# Reshaping a nanobody's interface with a cupin domain

The starting design was a nanobody (VHH) that rested all three of its CDR loops against its target, a cupin type-2 domain-containing protein from unclassified Acidobacteriota. Nothing here was measured: the structures and outcomes alike are computed predictions.

Target sequence: MMLLMRIDRWDVRRDGPLSEAALQRKLQALGYQVTARTYSSGSASPTCTDSKERIEAVVHGLVKVSIDGEAAILTAGDVVYVPRGAVRRVEVVGTNSAHCLEAVYQTDEDEVA

Starting nanobody: DVQLVESGGGLVQAGGSLGLSCAASGTKIALADMGWYRQAPGKQREMVATSDIFIRTTYADSAKGRFTISRDNAKNTVYLQMNSLKPEDTAVYYCNYRKPVTVSGSVDYWGQGTQVTVSS

Modelled complex:
């Protein structure tokens, strides 16, 4: 069943071997500023709303991402788009930590200043 | 306001090639799905090729293998390379910008179009 959330999955035949560096390069090539974040086992982000759209990408681990009442389980190589103003929550699934990349695009010309 | 300006159309002989460009202003294409659509006289507008925010591409069956969509987010421009052109490809080609605004919703913007004519 296909979820309504905008999710992209790494395909090694198309994208090559998955690695943090490879995933970071893909997001940077799209124009995003990328930062890494590790979520401890058993942790969850607060439910929040962000004024900027963003990409959440999983390098390793298993997370449940909830966006505007829709949820999906993401794992290594999965990338999800989070629209501006969406209500978002990230929860680590299972007993292992999750390592993710968060990508924010510079806003239009106004961000340059 | 978002504006899309297509260019590169013209008259070309069958079997030839043509490159279209769509320059966007008022927004960043890195934040949107981009696409090329076409409309021939008496027909409905149809999708030709799309490039989503993850730079994944989809092609209509009629374009697959002959057309290539690409984008340059730094130049805020999307391209359509058309090879092995046929008279059936004659149409006005439109650039489409689709901005996600919610998980399930979006808004569309369209360019004015550029005419492509393929003579036999």
């Amino acid at each position: 069943m296909m979820l309504l959330m905008r999710i992209d999955r790494w395909d090694v035949r198309r994208d090559g071997p998955l690695s943090e560096a490879a995933l970071q390069r893909k997001l940077q090539a799209l124009g995003y500023q990328v930062t890494a974040r590790t979520y401890s086992s058993g942790s969850a982000s607060p439910t929040c709303t962000d004024s900027k759209e963003r990409i959440e990408a999983v390098v390793h681990g298993l997370v449940k991402v909830s966006i505007d009442g829709e949820a999906a389980i993401l794992t290594a190589g999965d990338v999800v788009y989070v629209p501006r103003g969406a209500v978002r929550r990230v929860e680590v699934v299972g007993t292992n930590s999750a390592h993710c990349l968060e990508a924010v695009y510079q806003t239009d010309e106004d961000e340059v200043a | 306001d978002v504006q899309l300006v297509e260019s590169g159309g013209g008259l070309v002989q069958a079997g030839g090639s043509l490159g279209l460009s769509c320059a966007a202003s008022g927004t960043k294409i890195a934040l949107a799905d981009m696409g090329w659509y076409r409309q021939a006289p008496g027909k409905q507008r149809e999708m030709v090729a799309t490039s989503d925010i993850f730079i994944r591409t989809t092609y209509a069956d009629s374009a697959k293998g002959r057309f290539t969509i690409s984008r340059d987010n730094a130049k805020n421009t999307v391209y359509l390379q058309m090879n092995s052109l046929k008279p059936e490809d004659t149409a006005v080609y439109y650039c489409n910008y689709r901005k996600p605004v919610t998980v399930s919703g979006s808004v569309d913007y369209w360019g004015q179009g550029t005419q492509v004519t393929v003579s036999s």

Residues are numbered sequentially along each chain, with no antibody scheme. In CDR1, Ala30 and Leu31 lay against the target's Tyr105, while Asp33 formed a salt bridge with its Arg6. In CDR2, Ile53 and Phe54 covered strand residues including target Tyr81 and Val79, Ile55 touched target Leu30, and Arg56 paired with target Asp8 and Asp15. From CDR3, Lys99, Pro100 and Val103 met the target's Glu53, Tyr81 and Asp68, respectively.

## R56Q

The R56Q substitution compromised predicted affinity for the target. In CDR2, Arg56 had formed salt bridges with target Asp8 and Asp15, despite sitting near the positive Arg14 and Lys26. Glutamine still touched Asp8 and hydrogen-bonded to it, but a neutral amide apparently could not replace the charge pairing. The starting design remained the current lead.

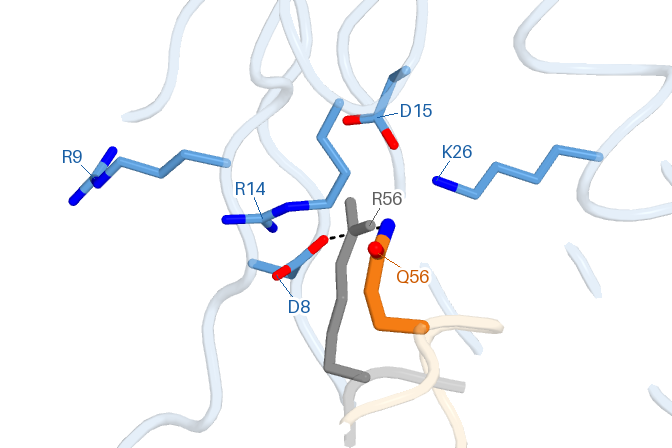
R56Q beside target Asp8, Arg14, Asp15 and Lys26, with the old side chain gray, the new one orange and target residues blue. These views use one predicted model apiece and draw its polar contacts as dashes; a bond that most other predictions lack is treated as absent in the text.

## G105R

The G105R mutant was predicted to bind more strongly than the current lead, and replaced it. Neither glycine nor arginine made a lasting target contact from this CDR3 position. Nearby, however, binder Val103 gained contact with target Glu70 and Ser106 hydrogen-bonded to target Arg6, while Phe54 in CDR2 reached target Ile7. The benefit may have been indirect, perhaps because replacing a flexible glycine restrained the loop.

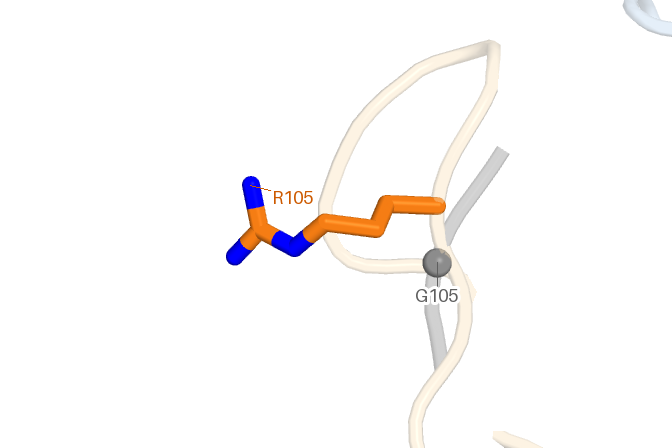
G105R, with no target residue close enough to be drawn.

## R56G, R98G and S106T

Computationally, the binder carrying R56G, R98G and S106T bound far less favorably than the current lead, and could not be placed reliably on the target. Glycine removed the side chain that paired with target Asp8 and Asp15, a plausible cause. But CDR3 changed too, where Arg98 had grazed target Arg6 and Ser106 had hydrogen-bonded to it, so no single substitution could be blamed.

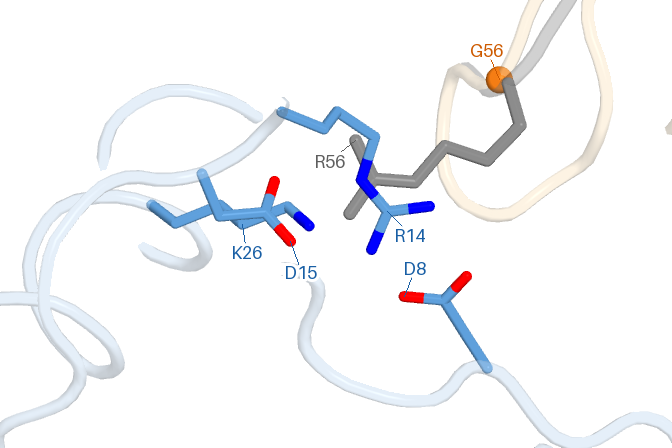
R56G with target Asp8, Arg14, Asp15 and Lys26.

## L31F, R56I and S104K

Together, L31F, R56I and S104K lowered predicted affinity. In CDR1, Phe31 kept leucine's contacts with target Glu53 and Tyr105 and spread onto others, including Tyr32 and Tyr81. Binder Ile56 lay against target Asp8 and Arg14 without forming salt bridges, Lys104 stayed peripheral like the serine before it, and Ser106 lost its bond to target Arg6. The extra aromatic contact seemingly did not make up for the lost polar interactions.

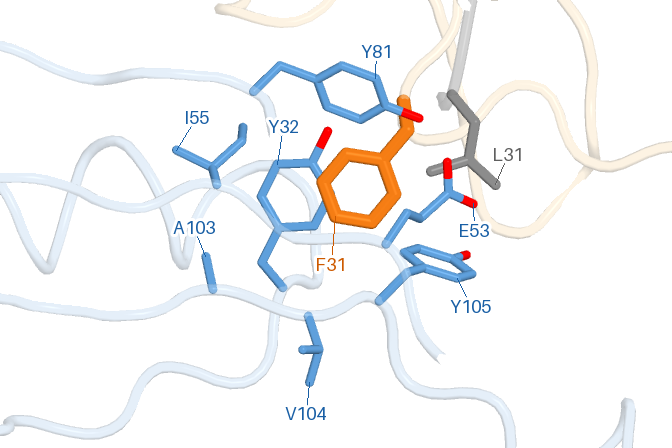
L31F among target residues including Tyr32, Glu53, Tyr81 and Tyr105.

## F54V

The F54V mutant was predicted to bind far less strongly than the current lead, and no dependable binding arrangement emerged. The CDR2 phenylalanine had lain across target Arg6, Ile7, Asp8 and Val79. Valine is also hydrophobic, but its short, branched side chain probably could not cover these strands as a broad ring did.

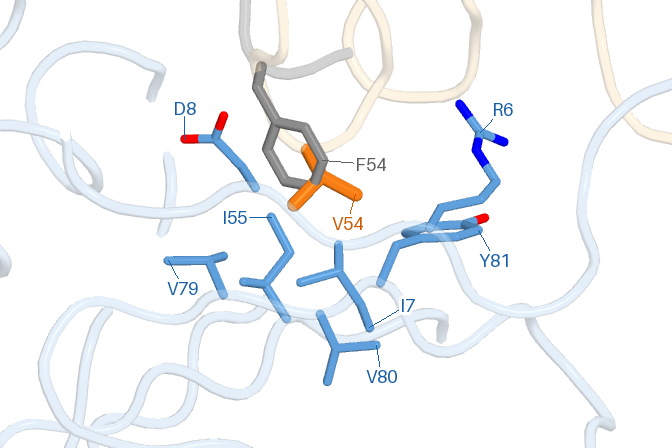
F54V with target residues including Arg6, Ile7, Asp8 and Val79.

## K99R, P100I and V103T

In the model, the binder carrying K99R, P100I and V103T bound more favorably than the current lead. These CDR3 substitutions were carried forward alongside G105R.

Arg99 kept lysine's salt bridge to target Glu53 and added one to Asp110, despite the target's Arg84 nearby. Arginine's broad charged group is well suited to spanning acidic partners. Ile100 touched target Leu3 and Arg6, where proline had touched Arg6 and Tyr81. Val103 had rested on target Met5, Ile67, Asp68 and Glu70; threonine, similar in shape but bearing a hydroxyl, hydrogen-bonded to Asp68 and met Pro83.

The whole nanobody also shifted. Framework Asn73 gained a hydrogen bond to the backbone of target Leu30, while Ser106 lost its bond to target Arg6. Credit therefore belonged to the combination.

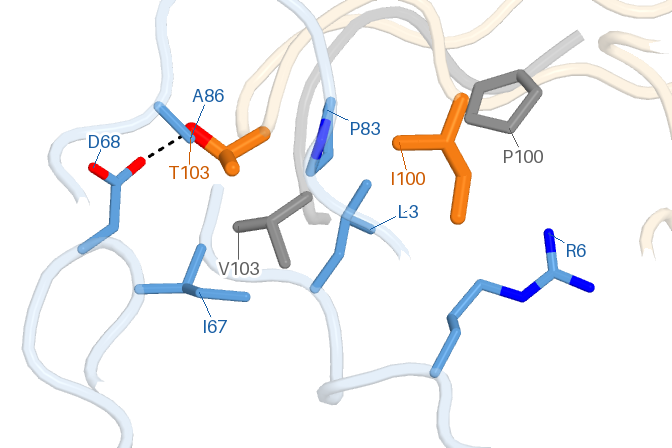
V103T and P100I near target Leu3, Arg6, Asp68 and Pro83, with the old binder overlaid on the new pose.

## R99V

The R99V substitution severely compromised predicted affinity. Valine made no lasting target contact, giving up arginine's salt bridges to Glu53 and Asp110. Elsewhere, binder Asn73 and Thr103 lost their hydrogen bonds and Ile100 left target Leu3, suggesting that the long, positive side chain helped seat the wider interface.

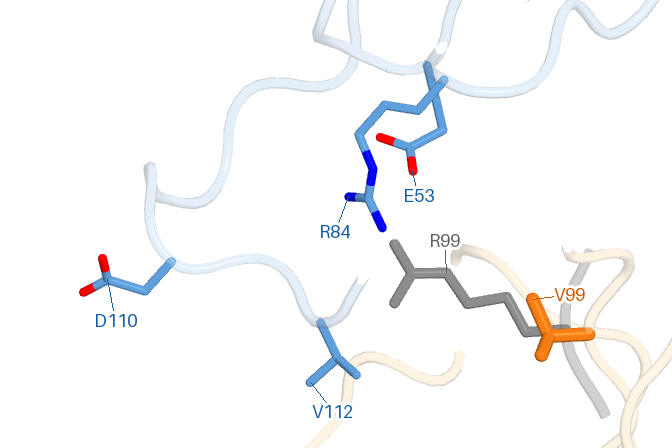
R99V with target Glu53, Arg84, Asp110 and Val112.

## S106T

The S106T mutant was predicted to bind about as strongly as the current lead, and was not kept. Neither small hydroxyl side chain held on to the target from this CDR3 site. Binder Lys28 gained contact with target Thr107, and Ala30 and Ile100 gained backbone hydrogen bonds to target Tyr32 and Tyr81, while Leu31 left target Glu53. The reshuffle brought no clear advantage.

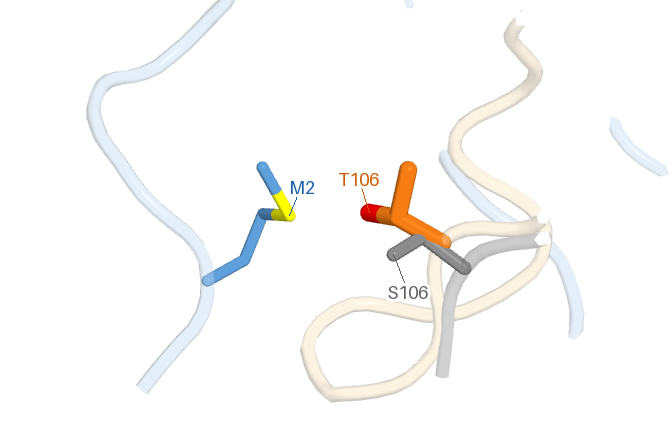
S106T beside target Met2.

## R98N

Computationally, the binder carrying R98N bound comparably to the current lead, which stayed unchanged. Neither arginine nor asparagine engaged the target consistently here. Unlike its CDR3 neighbor Arg99, Arg98 had no acidic partner on the target, which probably made its charge dispensable.

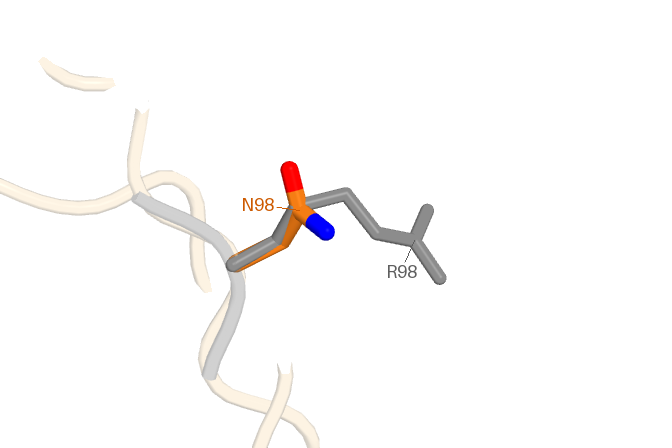
R98N, with no target residue near enough to show.

## I55G, S104R and S106T

The I55G, S104R and S106T substitutions together left predicted affinity about the same and were not retained. Binder Ile55 had rested on target Leu30, which glycine only brushed. In CDR3, Arg104 and Thr106 grazed the target's N-terminus, where the serines had made no stable contact. Changes elsewhere matched those of S106T alone. The CDR2 isoleucine thus appeared nonessential, although the other substitutions might have offset its loss.

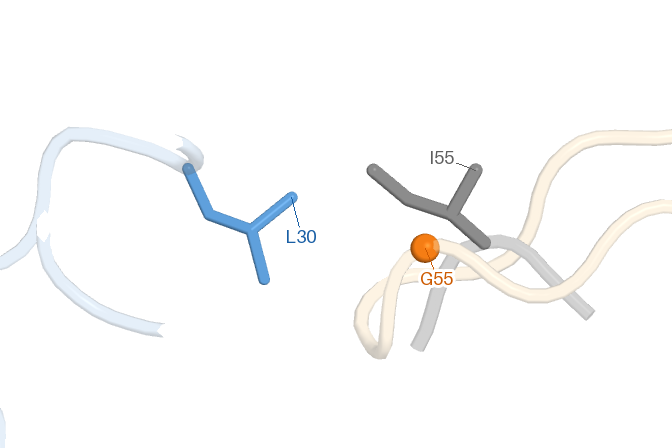
I55G beside target Leu30.

## T27D

For the T27D mutant, modelled binding was weaker than for the current lead. Thr27 in CDR1 had hydrogen-bonded to target Asp110, whereas aspartate found no steady partner. A hydroxyl can donate a hydrogen bond to an acidic side chain, while another negative charge was probably repelled by the target's acidic tail.

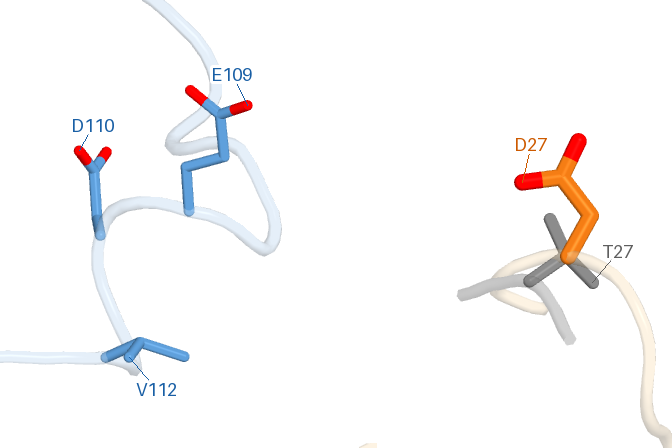
T27D with target Glu109, Asp110 and Val112.

## D52L

In the prediction, the binder carrying D52L bound far less favorably than the current lead, with no trustworthy placement on the target. Asp52 had only skimmed target Arg6, so direct contacts did not explain so large a loss. The aspartate may have supported the shape of CDR2 or its local charge balance in a way that leucine could not.

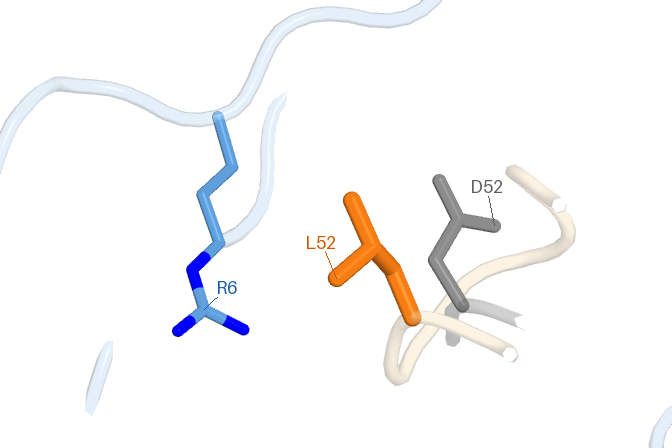
D52L beside target Arg6.

## V101I

The V101I substitution reduced predicted affinity. This CDR3 residue still touched target Val112 and gained a backbone-to-backbone hydrogen bond with Arg84. Binder Lys28 also reached target Thr107, but Ile100 lost target Leu3. The larger side chain may have nudged the loop, though the contacts offered no clear explanation.

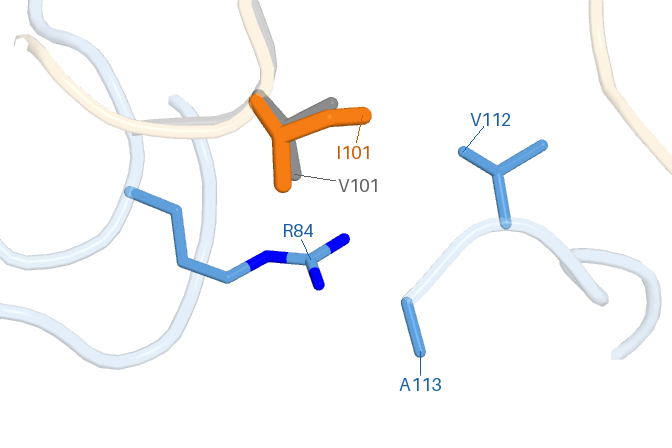
V101I with target Arg84, Val112 and Ala113.

## R56E

The R56E mutant was expected to bind less strongly than the current lead. Reversing this CDR2 charge created a salt bridge with target Arg14, but sacrificed those with Asp8 and Asp15 and put a negative charge beside Asp8. Although this patch of the target carried both charges, its aspartates appeared to be the more valuable partners.

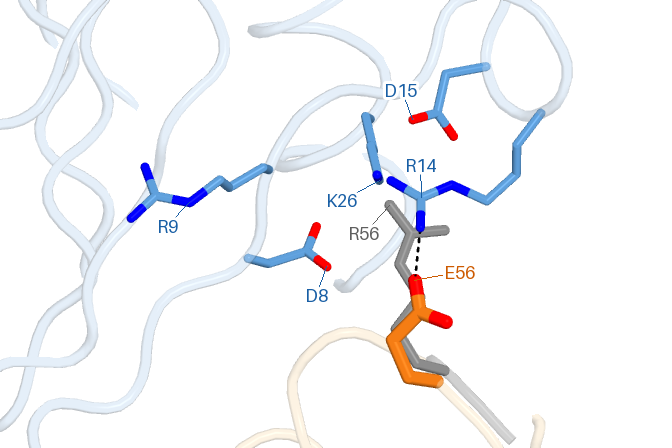
R56E with target Asp8, Arg9, Arg14, Asp15 and Lys26.

## L31I

Computationally, the binder carrying L31I bound unfavorably compared with the current lead. Isoleucine touched target Glu53 and Tyr105 just as leucine had. The losses appeared in CDR3, where Ile100 left target Leu3 and Thr103 lost its hydrogen bond to target Asp68 and its contact with Pro83. Moving the side chain's branch point in CDR1 may have altered how the nanobody sat.

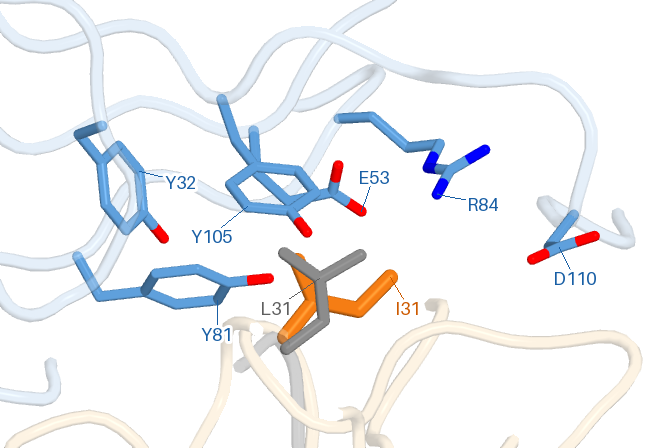
L31I among target residues including Tyr32, Glu53, Tyr81 and Tyr105.

## R56F, Y97K and V107P

Combining R56F, Y97K and V107P sharply reduced predicted affinity and left the nanobody's position uncertain. Phenylalanine could not reproduce arginine's salt bridges to target Asp8 and Asp15. In CDR3, Val107 had leaned on target Val112 and Tyr97 had grazed it; a backbone-constraining proline and a newly charged lysine might have disturbed that loop. Their separate effects remained unresolved.

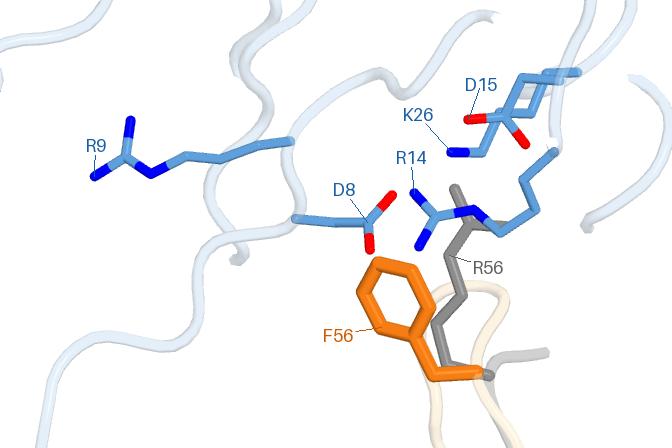
R56F near target Asp8, Arg14, Asp15 and Lys26, with the mutant overlaid on the earlier design's pose.

## F54N, R99Y and T102L

The mutant with F54N, R99Y and T102L was predicted to bind far more weakly than the current lead, and yielded no convincing complex. It lacked both the CDR2 ring that covered target Arg6, Asp8 and Val79 and the CDR3 charge that paired with target Glu53 and Asp110. Binder Thr102 had made only glancing contact. The earlier F54V and R99V results made positions 54 and 99 the likely suspects, without isolating either here.

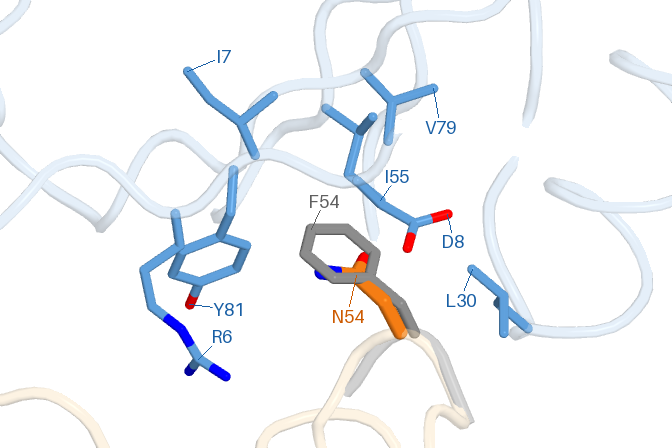
F54N near target Arg6, Asp8, Val79 and Tyr81, with the mutant overlaid on the earlier design's pose.

## The resulting nanobody and what the target wants

The best design carried K99R, P100I, V103T and G105R. Its predicted binding was far better than that of the starting design, with moderate confidence in the modelled interface.

Final nanobody: DVQLVESGGGLVQAGGSLGLSCAASGTKIALADMGWYRQAPGKQREMVATSDIFIRTTYADSAKGRFTISRDNAKNTVYLQMNSLKPEDTAVYYCNYRRIVTTSRSVDYWGQGTQVTVSS

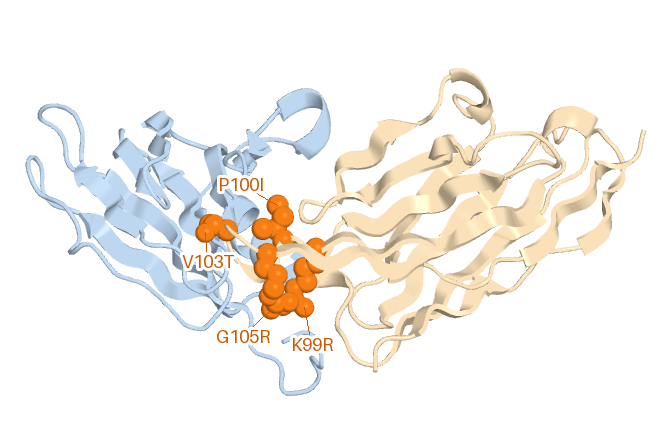
The whole final complex, with the target pale blue, the binder pale orange and side chains that differ from the start as orange spheres.

The predictions favor a binder that covers the target's strands with a broad ring and meets its acidic patches with long, positive side chains. Phe54 supplied the ring, Arg56 paired with target Asp8 and Asp15, and Arg99 paired with target Glu53 and Asp110. Hydrophobic Ile100 and hydrogen-bonding Thr103 were favored as a set with Arg99. Arginine was also preferred to glycine at binder position 105, and in the final model it hydrogen-bonded to the backbone of target Ala113.

Around these positions, the predictions favor keeping the binder's Thr27 hydroxyl facing the acidic tail, along with Asp52 despite its slight contact. Binder positions 55, 98, 104 and 106 looked more tolerant, although 55 and 104 changed only in combinations. The models argue against shrinking Phe54, removing the positive charge at 56 or 99, or placing an acid at 27 or 56. They also favor leaving Leu31 and Val101 as they are, since even isoleucine, a close relative of both, weakened predicted binding at each site.